The starting design was a nanobody that lay across a largely loop-built surface of a Pre-C2HC domain-containing protein from Trichonephila clavata. All structures and binding outcomes described here came from computation rather than experiment. Residues are numbered sequentially along each chain, not by an antibody scheme.

Target sequence: MKQEFDSIPPLSERPLKVVIKGLLASTDINDIKTDLTNQGFPIIKVAQLTQRQSKFPLPLFMVEIRKHVPDAPDIFDLRKCCYLSVTVDWFRKRPGAT

Starting binder: QVQLQESGGGLVQAGSSLRLACAATGSTSSILAIGWYRQAPGKQRGMVAIIDSGGVTRYADSVKGRFTISRDNAKNTVYLQMNSLKPEDTATYYCHAVAIRTTYGGIELEDYWGQGTQVTVSS

The predicted pose of the binder on its target:
């Protein structure tokens, strides 16, 4: 792979990353993706967060959403997913863990 | 933040029982899962038992059927009941929690560790 090719998307084109809270740790990520897609969100990826060392599944789901899609709803207005009440927050990895 | 304090370790004979306690203080509502790891001299630290906020548990294969993790939400305390102790259970036992930390611009996951309590099982 050559360096500096235009295959890298601009920062403004990178997906929005959020975390969904309120779902069961046992929730199937494919069900989450289907539910959100049916509600009109332009979902790219759903991943369950895990505890770093044990890989124990946490009841948190990271969702990547395509930005700048016309008429797409705002993910921060999401209230329900997979029949449960949920909340949405920005996702950030902790900088410089100490 | 979260502070974790272990208690209940000691020296016991094989076949005996012990109950460890991990008292959590601080921002305890942010804890997503809490549990126990152990480390014997010369070995890597390994998971023993975990319990999440919904009561779902996981155990290392070597302790299944002998150890039970439980919570007392009113006291913000997690217990590890260790039955039928064996010499190979000898280790320093550490309480661990993973919690949500709210920062400017979003949430992060943070790991918290206690100082450890020694469990020694003599044959």
């Amino acid at each position: 792979m050559k360096q500096e090719f235009d295959s890298i998307p601009p920062l403004s084109e990178r997906p929005l990353k959020v975390v969904i809270k309120g779902l069961l740790a046992s929730t199937d990520i494919n069900d989450i993706k289907t539910d959100l897609t049916n509600q009109g969100f332009p979902i790219i990826k759903v991943a369950q967060l895990t505890q770093r060392q044990s890989k124990f599944p946490l009841p948190l789901f990271m969702v990547e959403i395509r930005k700048h899609v016309p008429d797409a709803p705002d993910i921060f207005d999401l209230r329900k997913c997979c029949y449960l009440s949920v909340t949405v927050d920005w996702f950030r990895k902790r900088p410089g863990a100490t | 933040q979260v502070q974790l304090q272990e208690s209940g370790g000691g020296l016991v004979q094989a076949g005996s029982s012990l109950r460890l306690a991990c008292a959590a203080t601080g921002s305890t509502s942010s804890i997503l899962a809490i549990g126990w790891y152990r480390q014997a001299p010369g070995k890597q630290r390994g998971m023993v038992a975990i319990i999440d906020s919904g009561g779902v548990t996981r155990y290392a294969d070597s302790v299944k059927g002998r150890f039970t993790i439980s919570r007392d939400n009113a006291k913000n305390t997690v217990y590890l009941q260790m039955n039928s102790l064996k010499p190979e259970d000898t280790a320093t036992y550490y309480c661990h929690a993973v919690a949500i930390r709210t920062t400017y611009g979003g949430i992060e996951l943070e790991d918290y560790w206690g100082q450890g309590t020694q469990v020694t099982v003599s044959s």

The binder's Ala33 (CDR1) and Ile50, Asp52 and Arg58 (CDR2) surrounded the target's Phe56, while its Leu32, Val98 and Ile100 covered the target's Leu58 and Leu60. Binder Tyr37 and Asp111 hydrogen-bonded to target Gln51. In CDR3, Ile107 paired its backbone with the target's Trp90 and Arg92, and acidic side chains met the target's Arg52 and Arg94.

Carrying isoleucine 50 to leucine and isoleucine 100 to valine, the binder formed a predicted interaction far weaker than that of the running best, then the starting design. Ile50 had rested against target Phe56 and Ile100 against target Leu60, but the variant could not be placed reliably. Both substitutions preserved hydrophobicity, so shape may have mattered, though neither could be blamed alone.

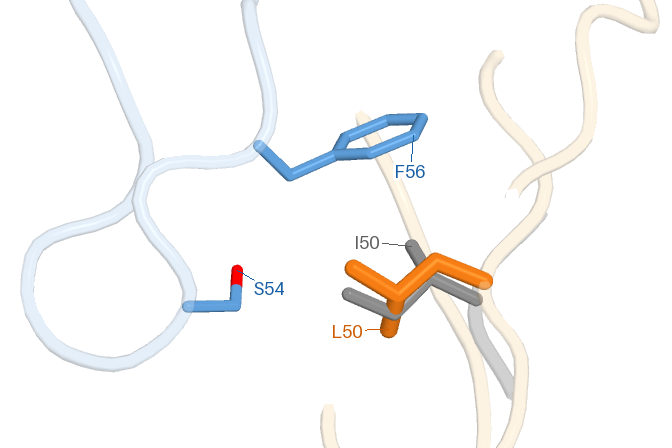
Isoleucine 50 to leucine near target Ser54 and Phe56, with the old side chain gray, the new one orange and target residues blue. Throughout, dashed lines are the polar contacts of just the one model drawn; the text counts only contacts that most of the models share.

Glycine 105 to asparagine with aspartate 111 to leucine, both in CDR3, left the modelled hold on the target much looser, with no dependable binding position. Gly105 had only grazed the target, whereas Asp111 had bonded to target Gln51 and formed a salt bridge with target Arg52. Leucine can do neither, making it the likelier culprit.

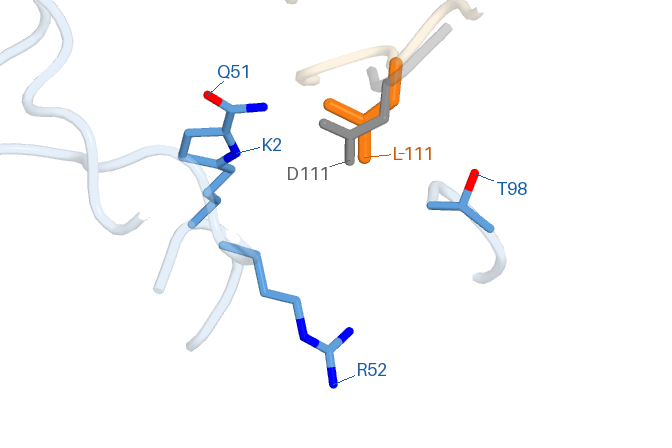
Aspartate 111 to leucine, with target Gln51 and Arg52 among the residues drawn.

With glycine 54 to alanine in place, the binder outperformed the running best in the predictions. Neither residue at this CDR2 position touched the target consistently, so contacts did not explain the gain, although alanine may have steadied the loop. This design became the running best.

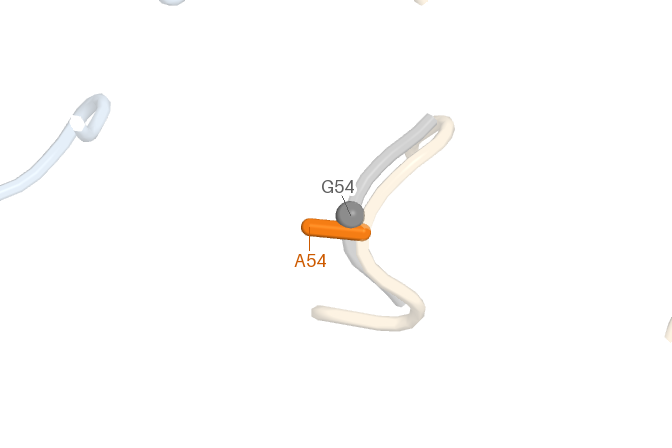
Glycine 54 to alanine, with no target residue close enough to draw.

The threonine 103 to proline variant was about equal to the running best in predicted binding and was not kept. This CDR3 position had no lasting target contact either way. Elsewhere, binder Ile107 gained packing against target Lys21, while binder Glu108 and Glu110 lost theirs against target Arg94.

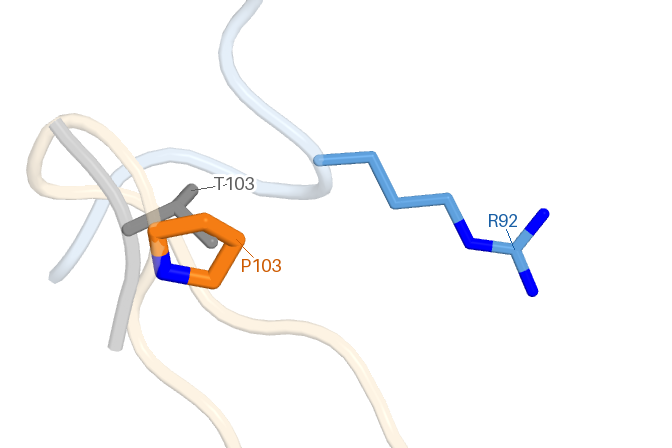
Threonine 103 to proline near target Arg92.

As a result of aspartate 52 to asparagine, much of the predicted affinity was lost. The binder's Asp52 had lain against target Phe56, and the variant had no trustworthy pose. The two side chains are similar in size, which suggested that the charge or hydrogen-bonding pattern mattered, perhaps in shaping CDR2.

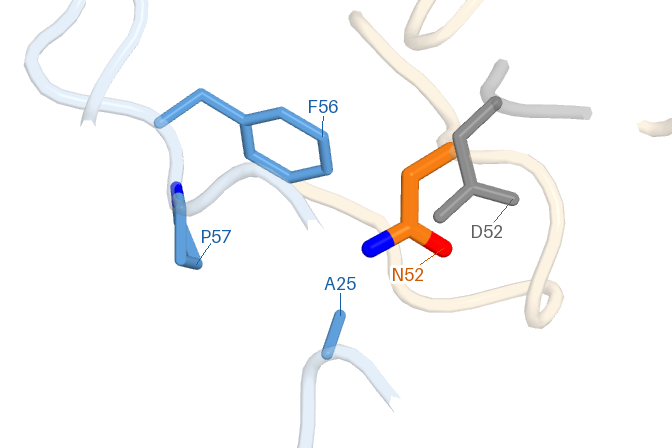
Aspartate 52 to asparagine beside target Ala25, Phe56 and Pro57.

As for isoleucine 34 to methionine with valine 56 to threonine, the binder ended up binding better in the model. Position 34 in CDR1 made no steady target contact, and position 56 in CDR2 only brushed target Phe56, before and after. Binder Glu110 lost packing against target Arg94. Nothing here explained the gain or singled out either substitution, and both joined the running best.

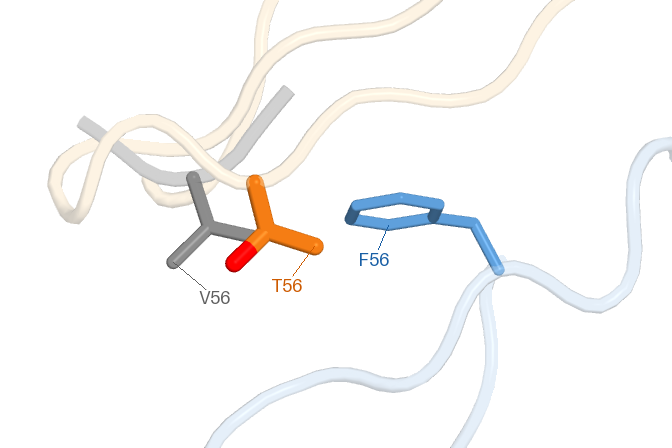
Valine 56 to threonine beside the target's Phe56.

Carrying threonine 103 to asparagine, the binder formed a predicted interaction that roughly matched the running best. One small polar residue replaced another, and neither engaged the target steadily. It was not adopted.

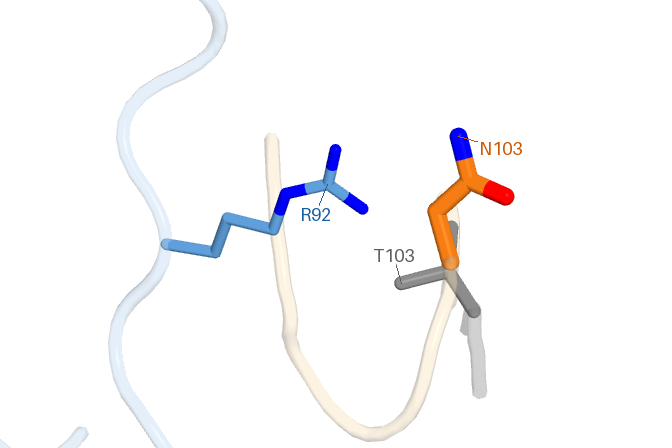
Threonine 103 to asparagine near target Arg92.

Isoleucine 50 to threonine left the computed hold far looser, and no convincing pose remained. Threonine keeps isoleucine's branching but is smaller and polar, so it probably made a poor surface for the ring of target Phe56. This time position 50 alone accounted for the loss.

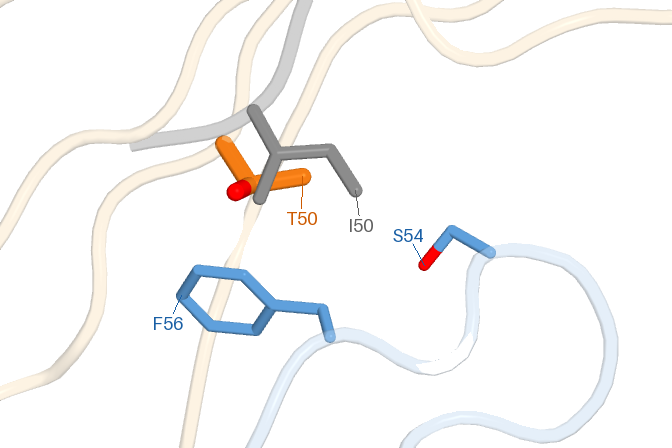
Isoleucine 50 to threonine near target Ser54 and Phe56.

With isoleucine 107 to methionine in place, the binder was predicted to perform about as well as the running best, which stayed unchanged. Methionine kept the contact with target Val19 but traded Lys21 and Asp89 for Leu60. The backbone bonds to target Trp90 and Arg92 survived, suggesting that they mattered more than the exact hydrophobic side chain.

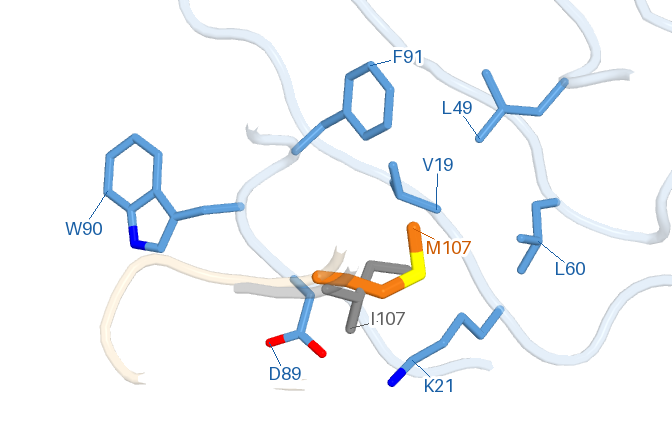
Isoleucine 107 to methionine among target residues including Val19, Lys21, Leu60, Asp89 and Trp90.

The glycine 106 to leucine variant was a weaker predicted binder than the running best. Glycine had scarcely reached target Trp90, whereas leucine packed against Trp90 and Arg92, and binder Ile107 gained target Phe91. Added contact did not help, possibly because this stretch of CDR3 needed glycine's backbone freedom.

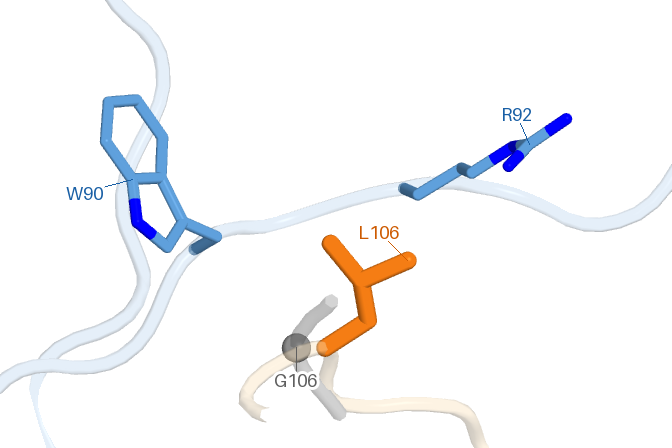
Glycine 106 to leucine beside target Trp90 and Arg92.

As a result of isoleucine 100 to leucine and glycine 105 to isoleucine, predicted affinity was essentially neither gained nor lost. Leu100 still sat against target Leu60. Ile105 replaced a glancing contact with backbone hydrogen bonds to target Arg92 and Lys93, and packed against Lys93. The effects may have been small or may have cancelled, and neither substitution was kept.

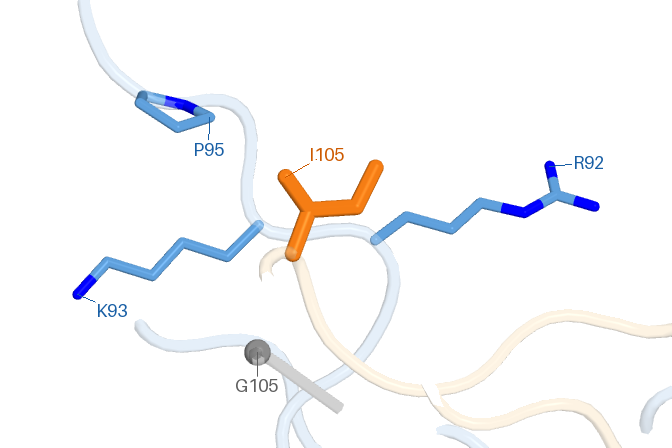
Glycine 105 to isoleucine near target Arg92, Lys93 and Pro95.

As for alanine 33 to glutamine, the binder ended up binding far worse in the model. Glutamine retained alanine's contact with target Phe56 and also reached target Leu58, while packing against target Gln53 passed from binder Tyr37 to Trp113. The longer side chain probably crowded a snug site and shifted the binder.

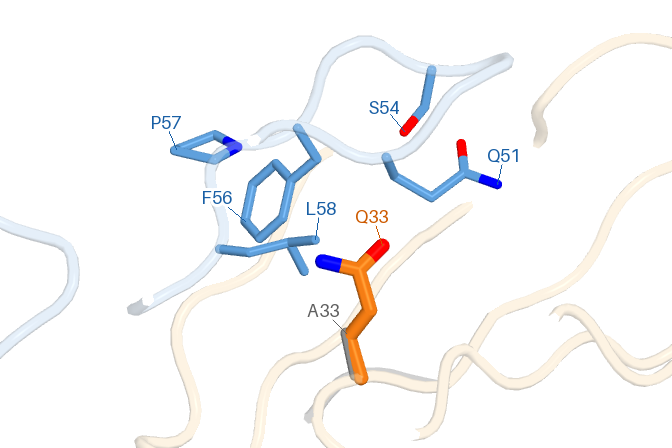
Alanine 33 to glutamine among target residues including Gln51, Phe56 and Leu58.

Carrying alanine 33 to methionine and glycine 106 to tryptophan, the binder formed a much weaker predicted interaction than the running best. Met33 reached beyond target Phe56 to Gln51 and Leu58, and binder Val98 lost its contact with that leucine. Trp106 spread over target Trp90, Phe91 and Arg92. Enlarging either position had already hurt, so both substitutions may have contributed.

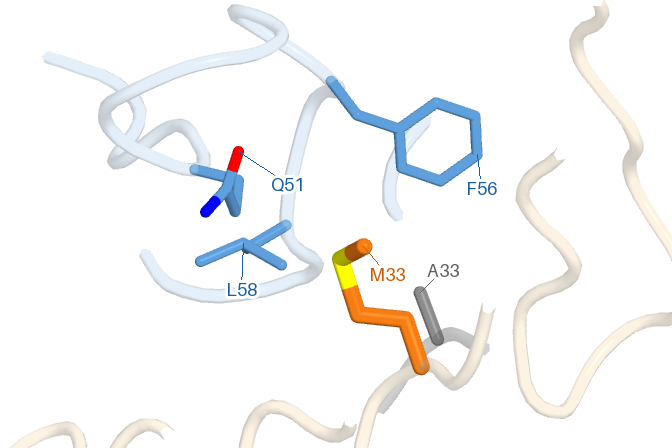
Alanine 33 to methionine beside target Gln51, Phe56 and Leu58.

Isoleucine 50 to arginine with tyrosine 104 to leucine left the modelled hold far looser, without a credible pose. Tyr104 in CDR3 had only skimmed target Arg92. A long, charged side chain replacing the isoleucine against target Phe56 seemed the likelier cause, given the earlier results at position 50.

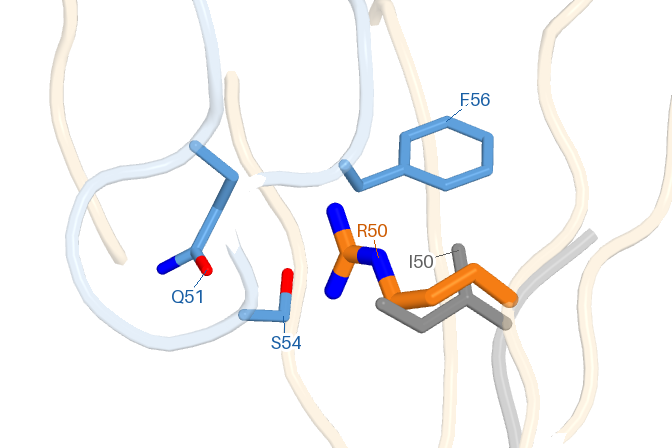
Isoleucine 50 to arginine near target Gln51, Ser54 and Phe56.

With histidine 96 to glutamate and isoleucine 100 to phenylalanine in place, the binder fell far below the running best in the predictions. At position 96 in CDR3, packing against target Gln51 gave way to a hydrogen bond. Phe100 left target Leu60 and only grazed Lys21. Binder Tyr37, Arg58 and Ile107 also lost contacts, suggesting a wider displacement that could not be assigned to one substitution.

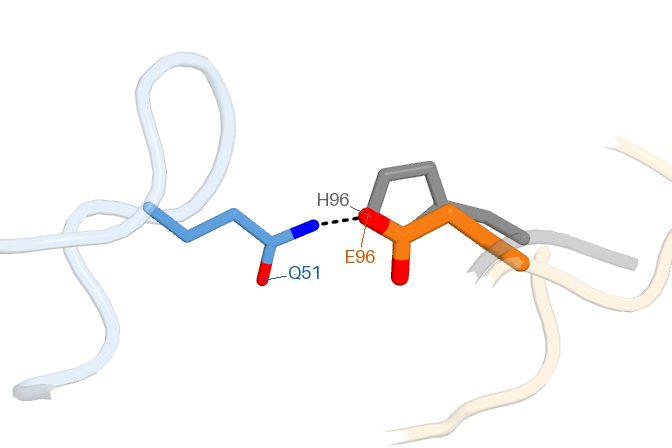
Histidine 96 to glutamate beside target Gln51.

The threonine 103 to proline variant, now built on the design containing Met34 and Thr56, was a stronger predicted binder than the running best and was kept. Again the position had no steady target contact. Proline may have stiffened CDR3, but its earlier neutral result suggested that any benefit depended on the background or on variation between predictions.

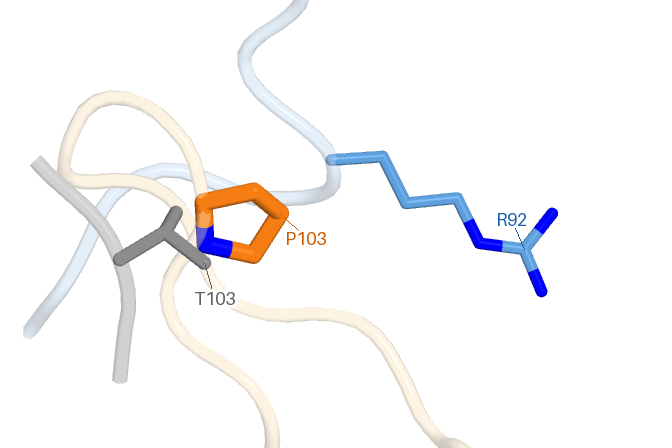
Threonine 103 to proline near target Arg92.

That design was the best overall, combining Met34, Ala54, Thr56 and Pro103. It had a confidently modelled interface and was predicted to bind far better than the start, although none of these residues made substantial target contact.

Final binder: QVQLQESGGGLVQAGSSLRLACAATGSTSSILAMGWYRQAPGKQRGMVAIIDSAGTTRYADSVKGRFTISRDNAKNTVYLQMNSLKPEDTATYYCHAVAIRTPYGGIELEDYWGQGTQVTVSS

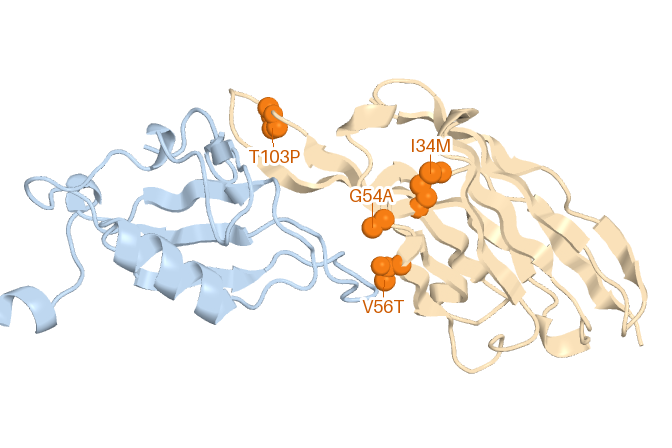
The final complex, with the target pale blue, the binder pale orange and side chains that differ from the start as orange spheres.

For this target, the predictions favored a close fit around its Phe56, with the binder keeping a small alanine at 33, isoleucine at 50 and aspartate at 52, alongside Arg58. The target's Leu58 and Leu60 suited aliphatic partners at binder positions 32, 98 and 100, the last being isoleucine or possibly leucine. Its Gln51 was met by hydrogen bonds from binder Tyr37, His96 and Asp111, and its Arg52 and Arg94 by the acidic Asp111 and Glu108. Binder position 107 worked with isoleucine or methionine, its backbone paired with target Trp90 and Arg92. The predictions argued against bulk at binder positions 33 and 106, replacing Ile50 or Asp52 and, less certainly, removing the acid at 111 or pairing glutamate at 96 with an aromatic at 100. They favored keeping the contact residues and making modest substitutions nearby.